# Side-chain swaps in an antibody Fv against a HicB family antitoxin

The target is a type II toxin-antitoxin system HicB family antitoxin: MDVRYTVILEPDAGAFNVIVPALPEVATFGKTPEEALAMAREAIQAVLEDRTAHGEEIPPSDVGTARIETVAISLPAA

The starting Fv, numbered sequentially along each chain: VH: QVKLQQSGAEFVKAGASVKLSCKTSGYNFTFQQIHWVKQSPGQGLEWIGEIFAAVDYINYNQKFKGKATLTVDKSSSTAYMHLNSLTSEDSAVYYCTSLYIGKMSWGQGTTVTVSS VL: DIELTQSPLSLPVSLGDQASISCTSSQSLLHLIGNNQFHWYLQKPGQSPKLLIYTVSRRASGVPDRFSGSGSGTDFTLKISRVEAADLGIYFCSQLLFRTLTFGGGTKLEIK

Co-folded model of the target and the binder:
Amino acid sequence: MDVRYTVILEPDAGAFNVIVPALPEVATFGKTPEEALAMAREAIQAVLEDRTAHGEEIPPSDVGTARIETVAISLPAA
Amino acid sequence: QVKLQQSGAEFVKAGASVKLSCKTSGYNFTFQQIHWVKQSPGQGLEWIGEIFAAVDYINYNQKFKGKATLTVDKSSSTAYMHLNSLTSEDSAVYYCTSLYIGKMSWGQGTTVTVSS
Amino acid sequence: DIELTQSPLSLPVSLGDQASISCTSSQSLLHLIGNNQFHWYLQKPGQSPKLLIYTVSRRASGVPDRFSGSGSGTDFTLKISRVEAADLGIYFCSQLLFRTLTFGGGTKLEIK
């Protein structure tokens, strides 16, 4: 069964923290975005295996249920 | 389940150095974030630093820069902490810990006793 | 630097009492999505700390359901619904924001 989870990379102290909203116990990081994503895959797999071993819920995939948008705002000159 | 086994007690004279070890098992060592923590008698817990082998990352509490040096041996799944220029203020129990999948596991602690 | 302040420093109880331990952070542990690396530990005399609650509210393996953790931002609470003798010892909170691990000063749970 394939699941997909949103991964957020947060810059912190010269590294990138991995945040997985569906799996709050994920607590890994990498020094580059690519390395952080590699660590995220490992951590997500480990968390899902641990939850399964303890009879805990596996969250459904969270991709495609929300839109992330940005808007540009120009502040008035002081 | 991550398990950590620390080296035995150290009884050393002021000015000496010690190297403490922390052998892990249960999960792949490189994916464990290893932290070292000091507990002085009658005091709380004080973070020394972190080493994360999977990403070649080391970070120290500023208070312990120059005092502590963290290394790993991936082939033996062992983390090390070297403490230099020991004084009586370094007498404490030193813990290694592993953060993995949001869980923090603790070694049994190594007592370092520094005599004048 | 983030400081964690535990309250009370000493909590005398009778067996069977409810107990509540507070841990307050000097700054919010929420940033972009929130910081879930907040843990509680119990250290019994002569032993290393043992994980009790991880990620704010998740019980570690073998921890009875009379323990519960809650909170967010700056304020976190550990509750024990019915204190047993095995629960006596020193409780620590911890957090890991900005790649820096910080501990509370401890709360000693002891018999009246």
């Amino acid at each position: 069964m394939d699941v997909r989870y949103t991964v957020i990379l947060e810059p912190d102290a010269g590294a990138f923290n991995v945040i997985v909203p569906a799996l709050p116990e994920v607590a890994t990081f990498g020094k580059t975005p690519e390395e952080a994503l590699a660590m995220a895959r490992e951590a997500i797999q480990a968390v899902l295996e641990d939850r399964t071993a303890h009879g805990e819920e596996i969250p459904p995939s969270d991709v495609g249920t929300a839109r992330i948008e940005t808007v540009a705002i120009s502040l008035p000159a002081a | 389940q991550v398990k950590l086994q620390q080296s035995g007690a150290e009884f050393v004279k002021a000015g000496a150095s010690v190297k403490l070890s922390c052998k892990t098992s249960g999960y792949n060592f490189t994916f464990q974030q290893i932290h070292w923590v000091k507990q002085s008698p009658g005091q709380g817990l004080e973070w020394i630093g972190e080493i994360f082998a999977a990403v070649d990352y080391i970070n120290y509490n500023q208070k312990f820069k120059g005092k502590a040096t963290l290394t790993v041996d991936k082939s033996s799944s062992t983390a090390y902490m070297h403490l230099n220029s020991l004084t009586s203020e370094d007498s404490a129990v030193y813990y290694c810990t592993s953060l993995y999948i949001g869980k923090m596991s603790w070694g049994q602690g190594t007592t370092v006793t520094v005599s004048s | 630097d983030i400081e964690l302040t535990q309250s009370p420093l000493s909590l005398p109880v009778s067996l069977g009492d409810q107990a509540s331990i507070s841990c307050t952070s000097s700054q919010s542990l929420l940033h972009l999505i929130g910081n879930n690396q907040f843990h509680w530990y119990l250290q019994k005399p002569g032993q290393s700390p043992k994980l009790l609650i991880y990620t704010v509210s998740r019980r570690a393996s073998g921890v009875p359901d009379r323990f519960s953790g809650s909170g967010s931002g700056t304020d976190f609470t550990l509750k024990i619904s019915r204190v047993e003798a095995a629960d006596l010892g020193i409780y620590f909170c911890s957090q890991l924001l900005f790649r820096t691990l910080t501990f509370g000063g401890g709360t000693k749970l002891e018999i009246k």

None of these binders has been made or tested, so every structure and outcome here is a prediction.

## Trial 1: light-chain F98I

In the starting design, our first reference, light-chain F98 in CDR-L3 hydrogen-bonds through its backbone to target D12. Isoleucine comes out about level in the prediction and is not kept. The bond survives, probably because a main-chain interaction has little need for the ring.

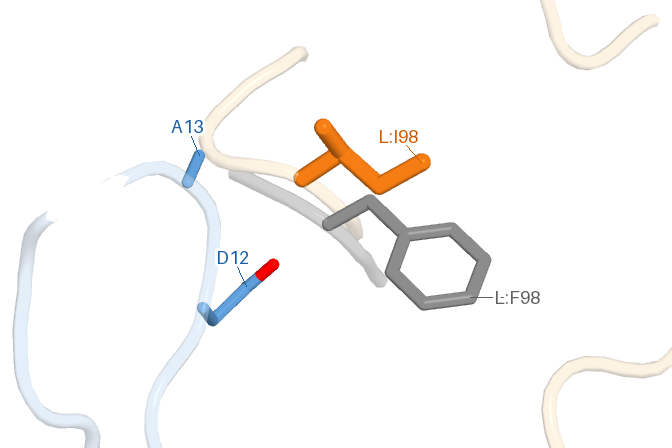
Light-chain F98I near target D12 and A13, with the old side chain gray, the new one orange and target residues blue. The close-ups each come from a single predicted structure, whose polar contacts are dashed; the text goes by what most predictions agree on, which may be fewer bonds.

## Trial 2: heavy-chain Y100L

Heavy-chain Y100 in CDR-H3 hydrogen-bonds to target E42 and rests against A46 on the same helix. The prediction barely moves with leucine, so tyrosine stays. Leucine makes no lasting contact, but heavy-chain Y27 takes over both interactions, which may offset the loss.

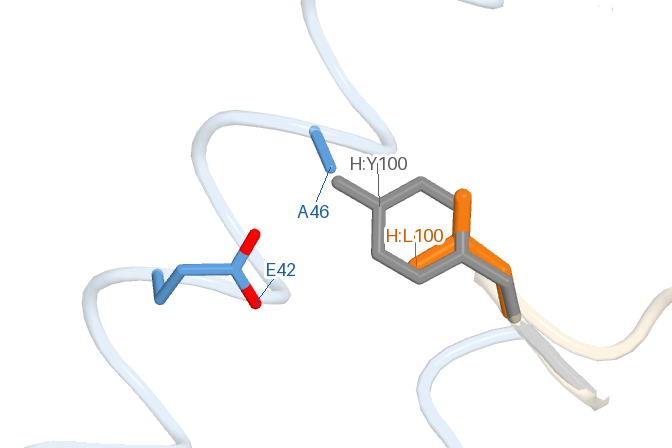
Heavy-chain Y100L beside target E42 and A46.

## Trial 3: light-chain R58K

Light-chain R58 in CDR-L2 forms salt bridges with target E25 and E56, leans on E25, and sits near the target's positive R51. Lysine roughly ties, leaving the reference unchanged. It loses the packing but retains both bridges and the like-charged neighbour, suggesting that charge matters more here than shape.

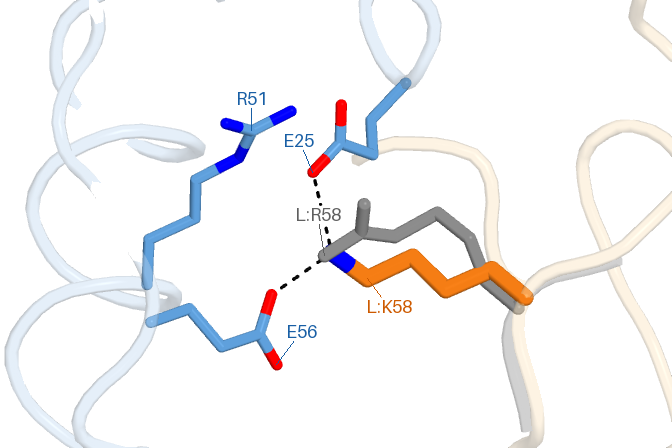
Light-chain R58K among target E25, R51 and E56.

## Trial 4: light-chain I33T

In CDR-L1, light-chain I33 touches the target's hydrophobic strand residues I8 and I19. Threonine makes no clear difference to the prediction and is dropped. The shorter side chain reaches only I19, so the contact with I8 appears dispensable.

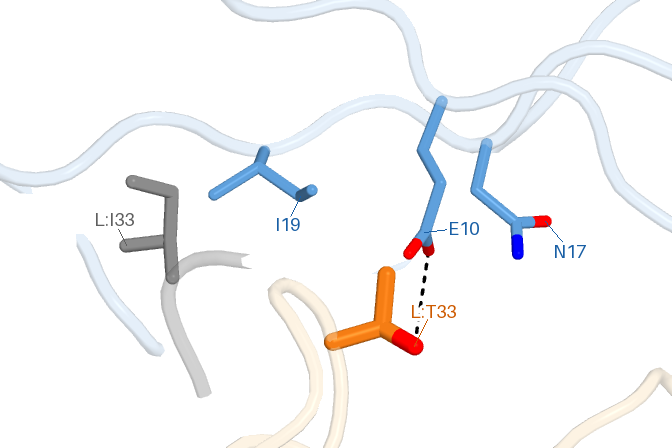
Light-chain I33T near target E10, N17 and I19, with the old binder laid onto the new pose.

## Trial 5: heavy-chain V55Q

Heavy-chain V55 in CDR-H2 lies against target F29, E35 and M39, and its backbone hydrogen-bonds to target K31. Glutamine finishes about even, and valine remains. It exchanges F29 for contacts with target G30 and K31 and adds a hydrogen bond to the K31 backbone, while heavy-chain D56 loses its own bond to K31. Gains and losses plausibly cancel.

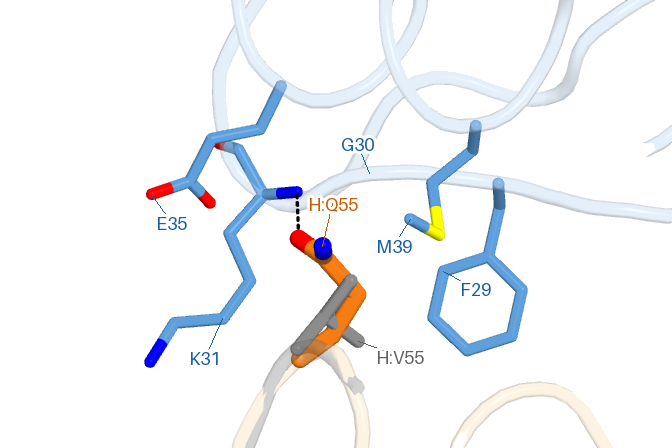
Heavy-chain V55Q with target F29, G30, K31, E35 and M39.

## Trial 6: light-chain F98Y

This swap adds a hydroxyl to light-chain F98, whose backbone bonds to target D12. The predicted result is essentially unchanged, and the reference stands. Tyrosine preserves the bond and also rests on D12, apparently to little benefit. As with isoleucine, the backbone interaction seems indifferent to the side chain.

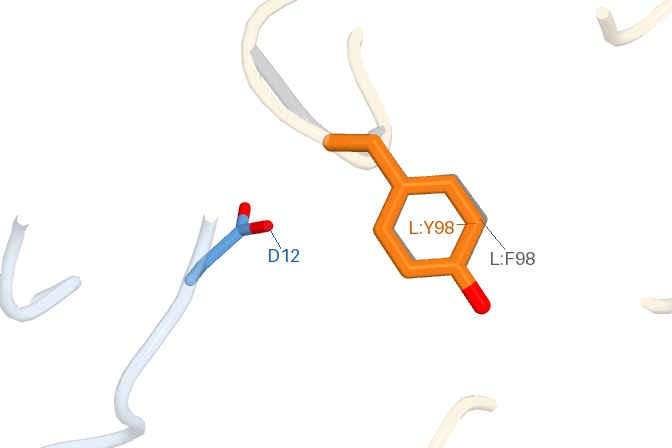
Light-chain F98Y next to target D12.

## Trial 7: heavy-chain I101A

Heavy-chain I101 in CDR-H3 meets the target helix at A46, V47 and D50. Alanine comes out ahead in the prediction, and this design becomes the reference.

A lone methyl group still reaches the same helix residues. Elsewhere, light-chain Y54 settles against target E25, while heavy-chain G102 loses its backbone-to-backbone hydrogen bond with that residue. A likely reading is that isoleucine is bulkier than this spot needs, and alanine lets the loop fit the helix with less crowding.

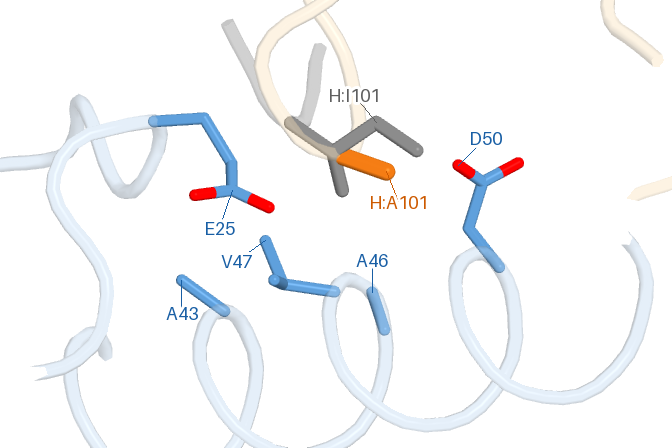
Heavy-chain I101A with target E25, A43, A46, V47 and D50.

## Trial 8: light-chain N35D

Light-chain N35 in CDR-L1 only grazes target I19, P24 and V26. Aspartate lands neither ahead nor behind and is not carried forward. It has no stable target contact, and there was probably little to lose at such a peripheral position.

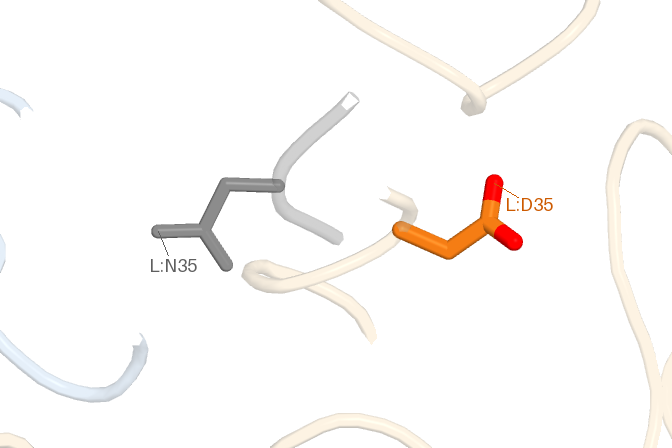
Light-chain N35D, with the old binder laid onto the new pose and no target residue close enough to draw.

## Trial 9: heavy-chain A54L

Heavy-chain A54 in CDR-H2 sits against M39 on the target helix. With leucine, the design comes out far behind in the prediction, so alanine stays.

Leucine still touches M39, but heavy-chain F31 no longer does, and light-chain S61 gains a hydrogen bond to target H54 at the helix's far end. This suggests that the larger side chain crowds a tight site and shifts the Fv. A hydrophobic partner such as methionine does not guarantee room for more hydrophobic bulk.

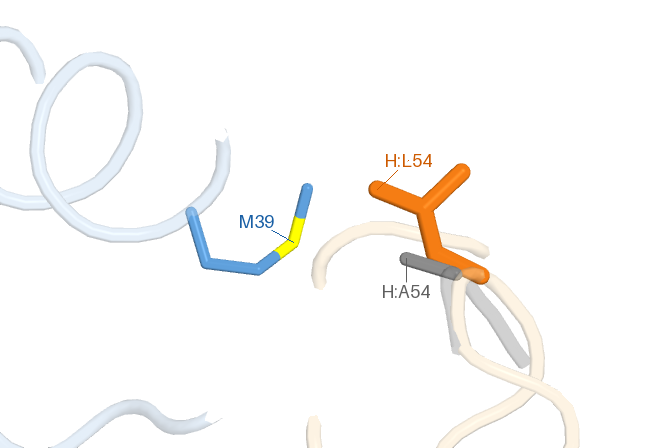
Heavy-chain A54L beside target M39.

## Trial 10: light-chain L32R

Light-chain L32 in CDR-L1 rests on target E10. The prediction puts arginine on a par with the reference, which keeps leucine. A salt bridge to E10 replaces the packing, but its gain may be offset by the cost of pulling both charges away from water.

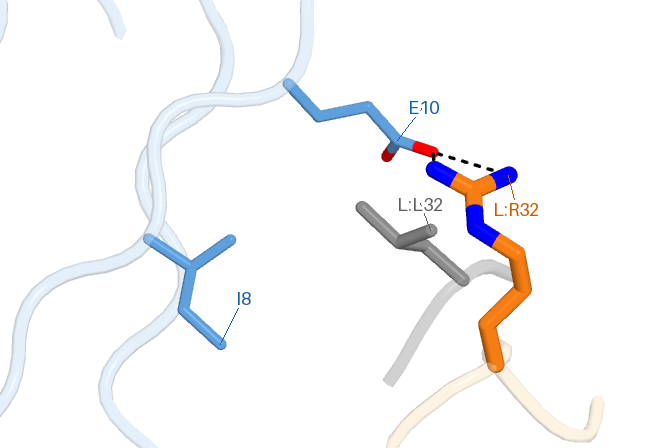
Light-chain L32R near target I8 and E10.

## Trial 11: heavy-chain I58T + light-chain L32I+N35D

Heavy-chain I58 in CDR-H2 has no persistent target contact. Light-chain L32 touches target E10, and light-chain N35 brushes target I19, P24 and V26. Together the swaps come out about level, and none is kept.

The new threonine and aspartate hold no contacts, while the isoleucine reaches target I19 as well as E10. Heavy-chain V55 also picks up target G30 and K31, and light-chain I33 picks up P24. These added contacts bring no evident predicted benefit.

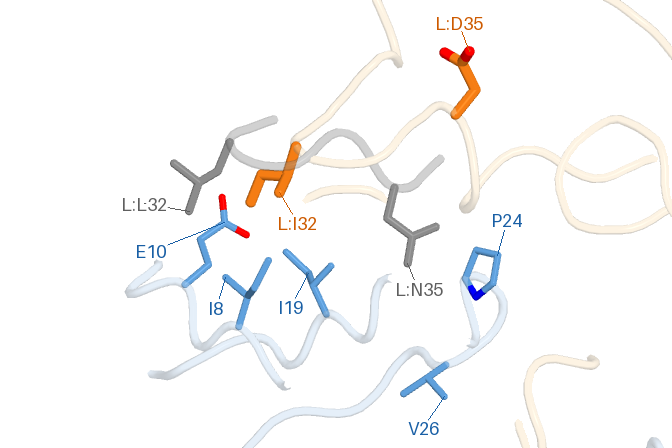
Light-chain L32I+N35D with target I8, E10, I19, P24 and V26.

## Trial 12: heavy-chain F31L+A101V+K103R

Heavy-chain F31 in CDR-H1 covers target M39 and E42. In CDR-H3, A101 meets target A46, V47 and D50, and K103 forms a salt bridge with D50. The combination falls behind in the prediction and is discarded.

Leucine keeps E42 but loses M39, while valine and arginine retain their predecessors' partners. Backbone hydrogen bonds return between heavy-chain G102 and target E25, and between light-chain F98 and target D12. However, heavy-chain V55 leaves target F29, and light-chain Y54 leaves E25. Uncovering M39 and restoring bulk at heavy-chain position 101 are both plausible costs, though this trial cannot separate the swaps.

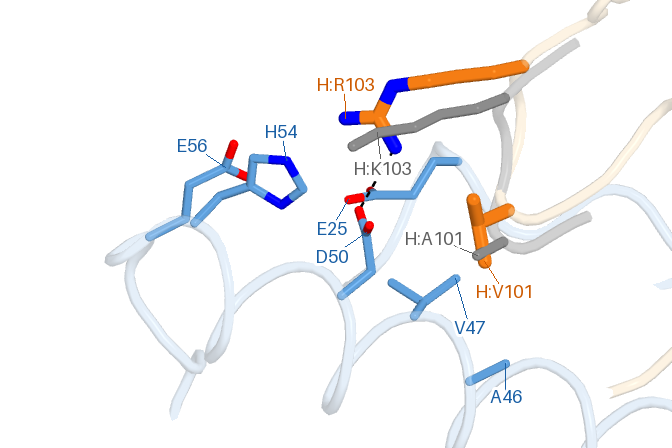
Heavy-chain A101V+K103R with target E25, A46, V47, D50, H54 and E56.

## Trial 13: heavy-chain K103R + light-chain Q37L+S61P

Heavy-chain K103 pairs with target D50. Light-chain Q37 in CDR-L1 hydrogen-bonds to the backbone of target P24, and light-chain S61 in CDR-L2 just skims target H54. The prediction places this set ahead, and all three swaps enter the reference.

Arginine maintains the salt bridge. Leucine gives up the hydrogen bond to lie against target E25 and A27, and the proline ring rests on H54. Better nonpolar packing is a reasonable explanation, but no single swap can claim the gain. K103R has now appeared in sets with opposite outcomes, so its own effect is unknown.

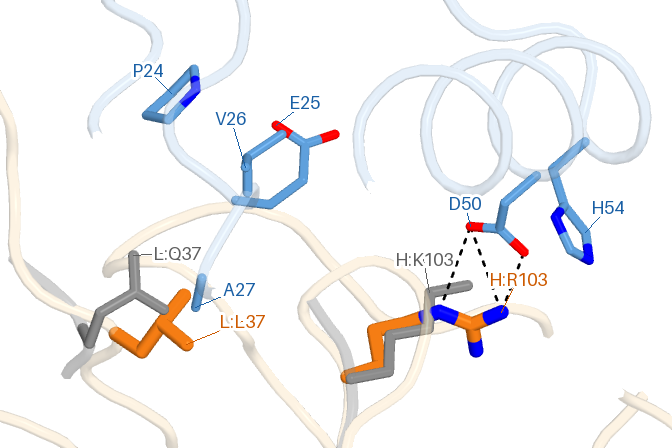
Light-chain Q37L and heavy-chain K103R with target P24, E25, V26, A27, D50 and H54.

## Trial 14: heavy-chain F31E+D56S + light-chain P61G

Heavy-chain F31 lies over target M39 and E42, the backbone of heavy-chain D56 in CDR-H2 bonds to target K31, and light-chain P61 touches target H54. This design comes out behind in the prediction, so the reference holds.

Glutamate loses M39 and brings a negative charge up against E42. Serine keeps the backbone bond, while glycine lets go of H54. Heavy-chain R103 gains packing on target D50 and a bridge to target E56, but heavy-chain Y27 loses its bond to E42 and heavy-chain A101 loses target V47. Repulsion and lost packing probably contribute, in unknown shares.

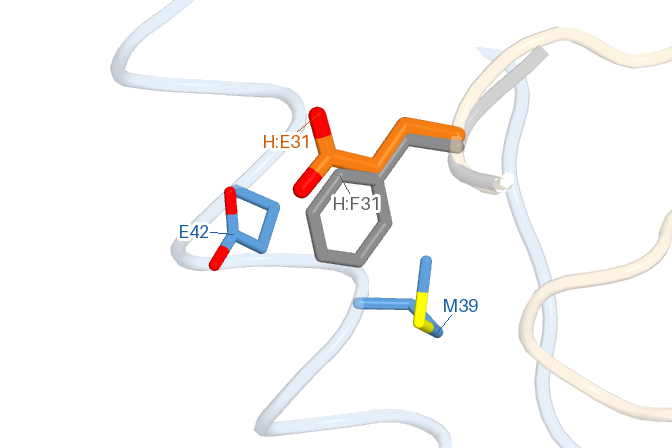
Heavy-chain F31E beside target M39 and E42.

## Trial 15: heavy-chain E50M + light-chain I33G+G34R

Heavy-chain E50 in CDR-H2 makes only glancing contact with target F29. In CDR-L1, light-chain I33 now touches target P21, and light-chain G34 has no regular partner. These swaps move the design ahead in the prediction, making it the reference.

Methionine packs against F29, chemically a better match for an aromatic ring than a carboxylate. The new glycine has no steady contact, but the arginine beside it lies on target P24. Heavy-chain V55 adds target G30 and K31, while heavy-chain Q33 loses F29 and light-chain H31 loses target I19. The gain could come from the more hydrophobic setting for F29, the altered CDR-L1, or both.

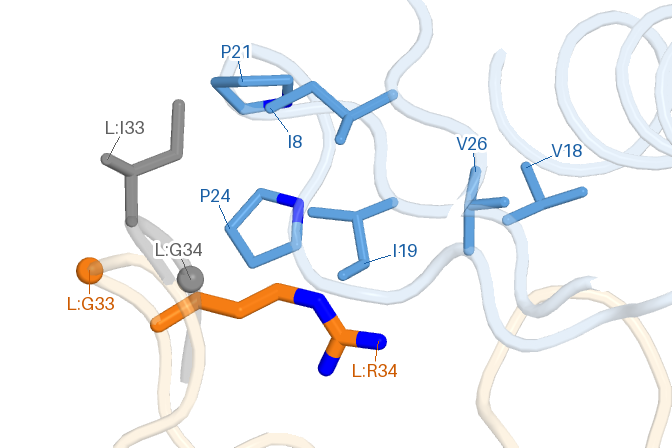
Light-chain I33G+G34R with target I8, V18, I19, P21, P24 and V26.

## The resulting design and what this target wants

The best design overall is that of trial 15, which comes out far ahead of the start in the prediction and has a confidently modelled interface. It carries heavy-chain E50M+I101A+K103R and light-chain I33G+G34R+Q37L+S61P.

Its sequence is: VH: QVKLQQSGAEFVKAGASVKLSCKTSGYNFTFQQIHWVKQSPGQGLEWIGMIFAAVDYINYNQKFKGKATLTVDKSSSTAYMHLNSLTSEDSAVYYCTSLYAGRMSWGQGTTVTVSS VL: DIELTQSPLSLPVSLGDQASISCTSSQSLLHLGRNNLFHWYLQKPGQSPKLLIYTVSRRAPGVPDRFSGSGSGTDFTLKISRVEAADLGIYFCSQLLFRTLTFGGGTKLEIK

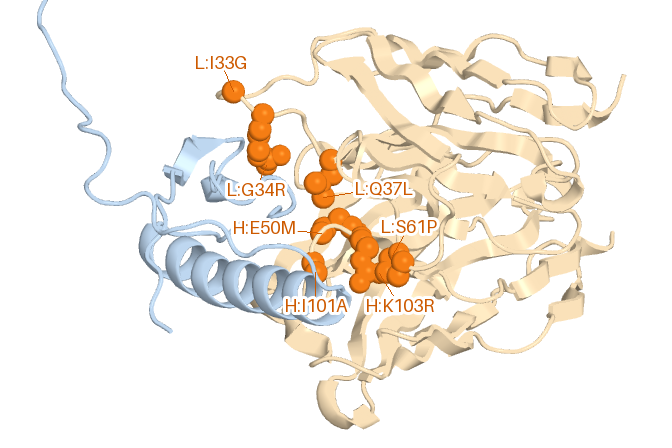
The whole final complex, with the target pale blue, the binder pale orange and side chains that differ from the start as orange spheres.

The predictions favor aromatic and aliphatic cover for target F29 and M39, supplied by heavy-chain F31, M50, F52, A54, V55 and Y57. Against the target helix, they favor small side chains at heavy-chain positions 54 and 101. I101A is the only swap shown to help alone; the other retained swaps are supported as groups. These include light-chain L37, P61 and R34, which rest on target E25 and A27, H54, and P24, respectively.

The favored designs also keep positive charges at heavy-chain 103, facing target D50, and light-chain 58, facing target E25 and E56. Either lysine or arginine forms those bridges. Further polar contacts join heavy-chain Y27 to target E42, heavy-chain Q33 to the target A27 backbone, the CDR-H2 backbone to target K31, light-chain H31 to target E10, and light-chain R99 to target D12 and N17.

Light-chain positions 32, 35 and 98 and heavy-chain positions 55 and 100 tolerate the swaps tried, without predicted gain. The clearest thing to avoid is bulk at heavy-chain 54. Less directly, the predictions argue against an acid beside target E42 and against replacing heavy-chain F31: every design that falls behind loses the contact between that position and target M39.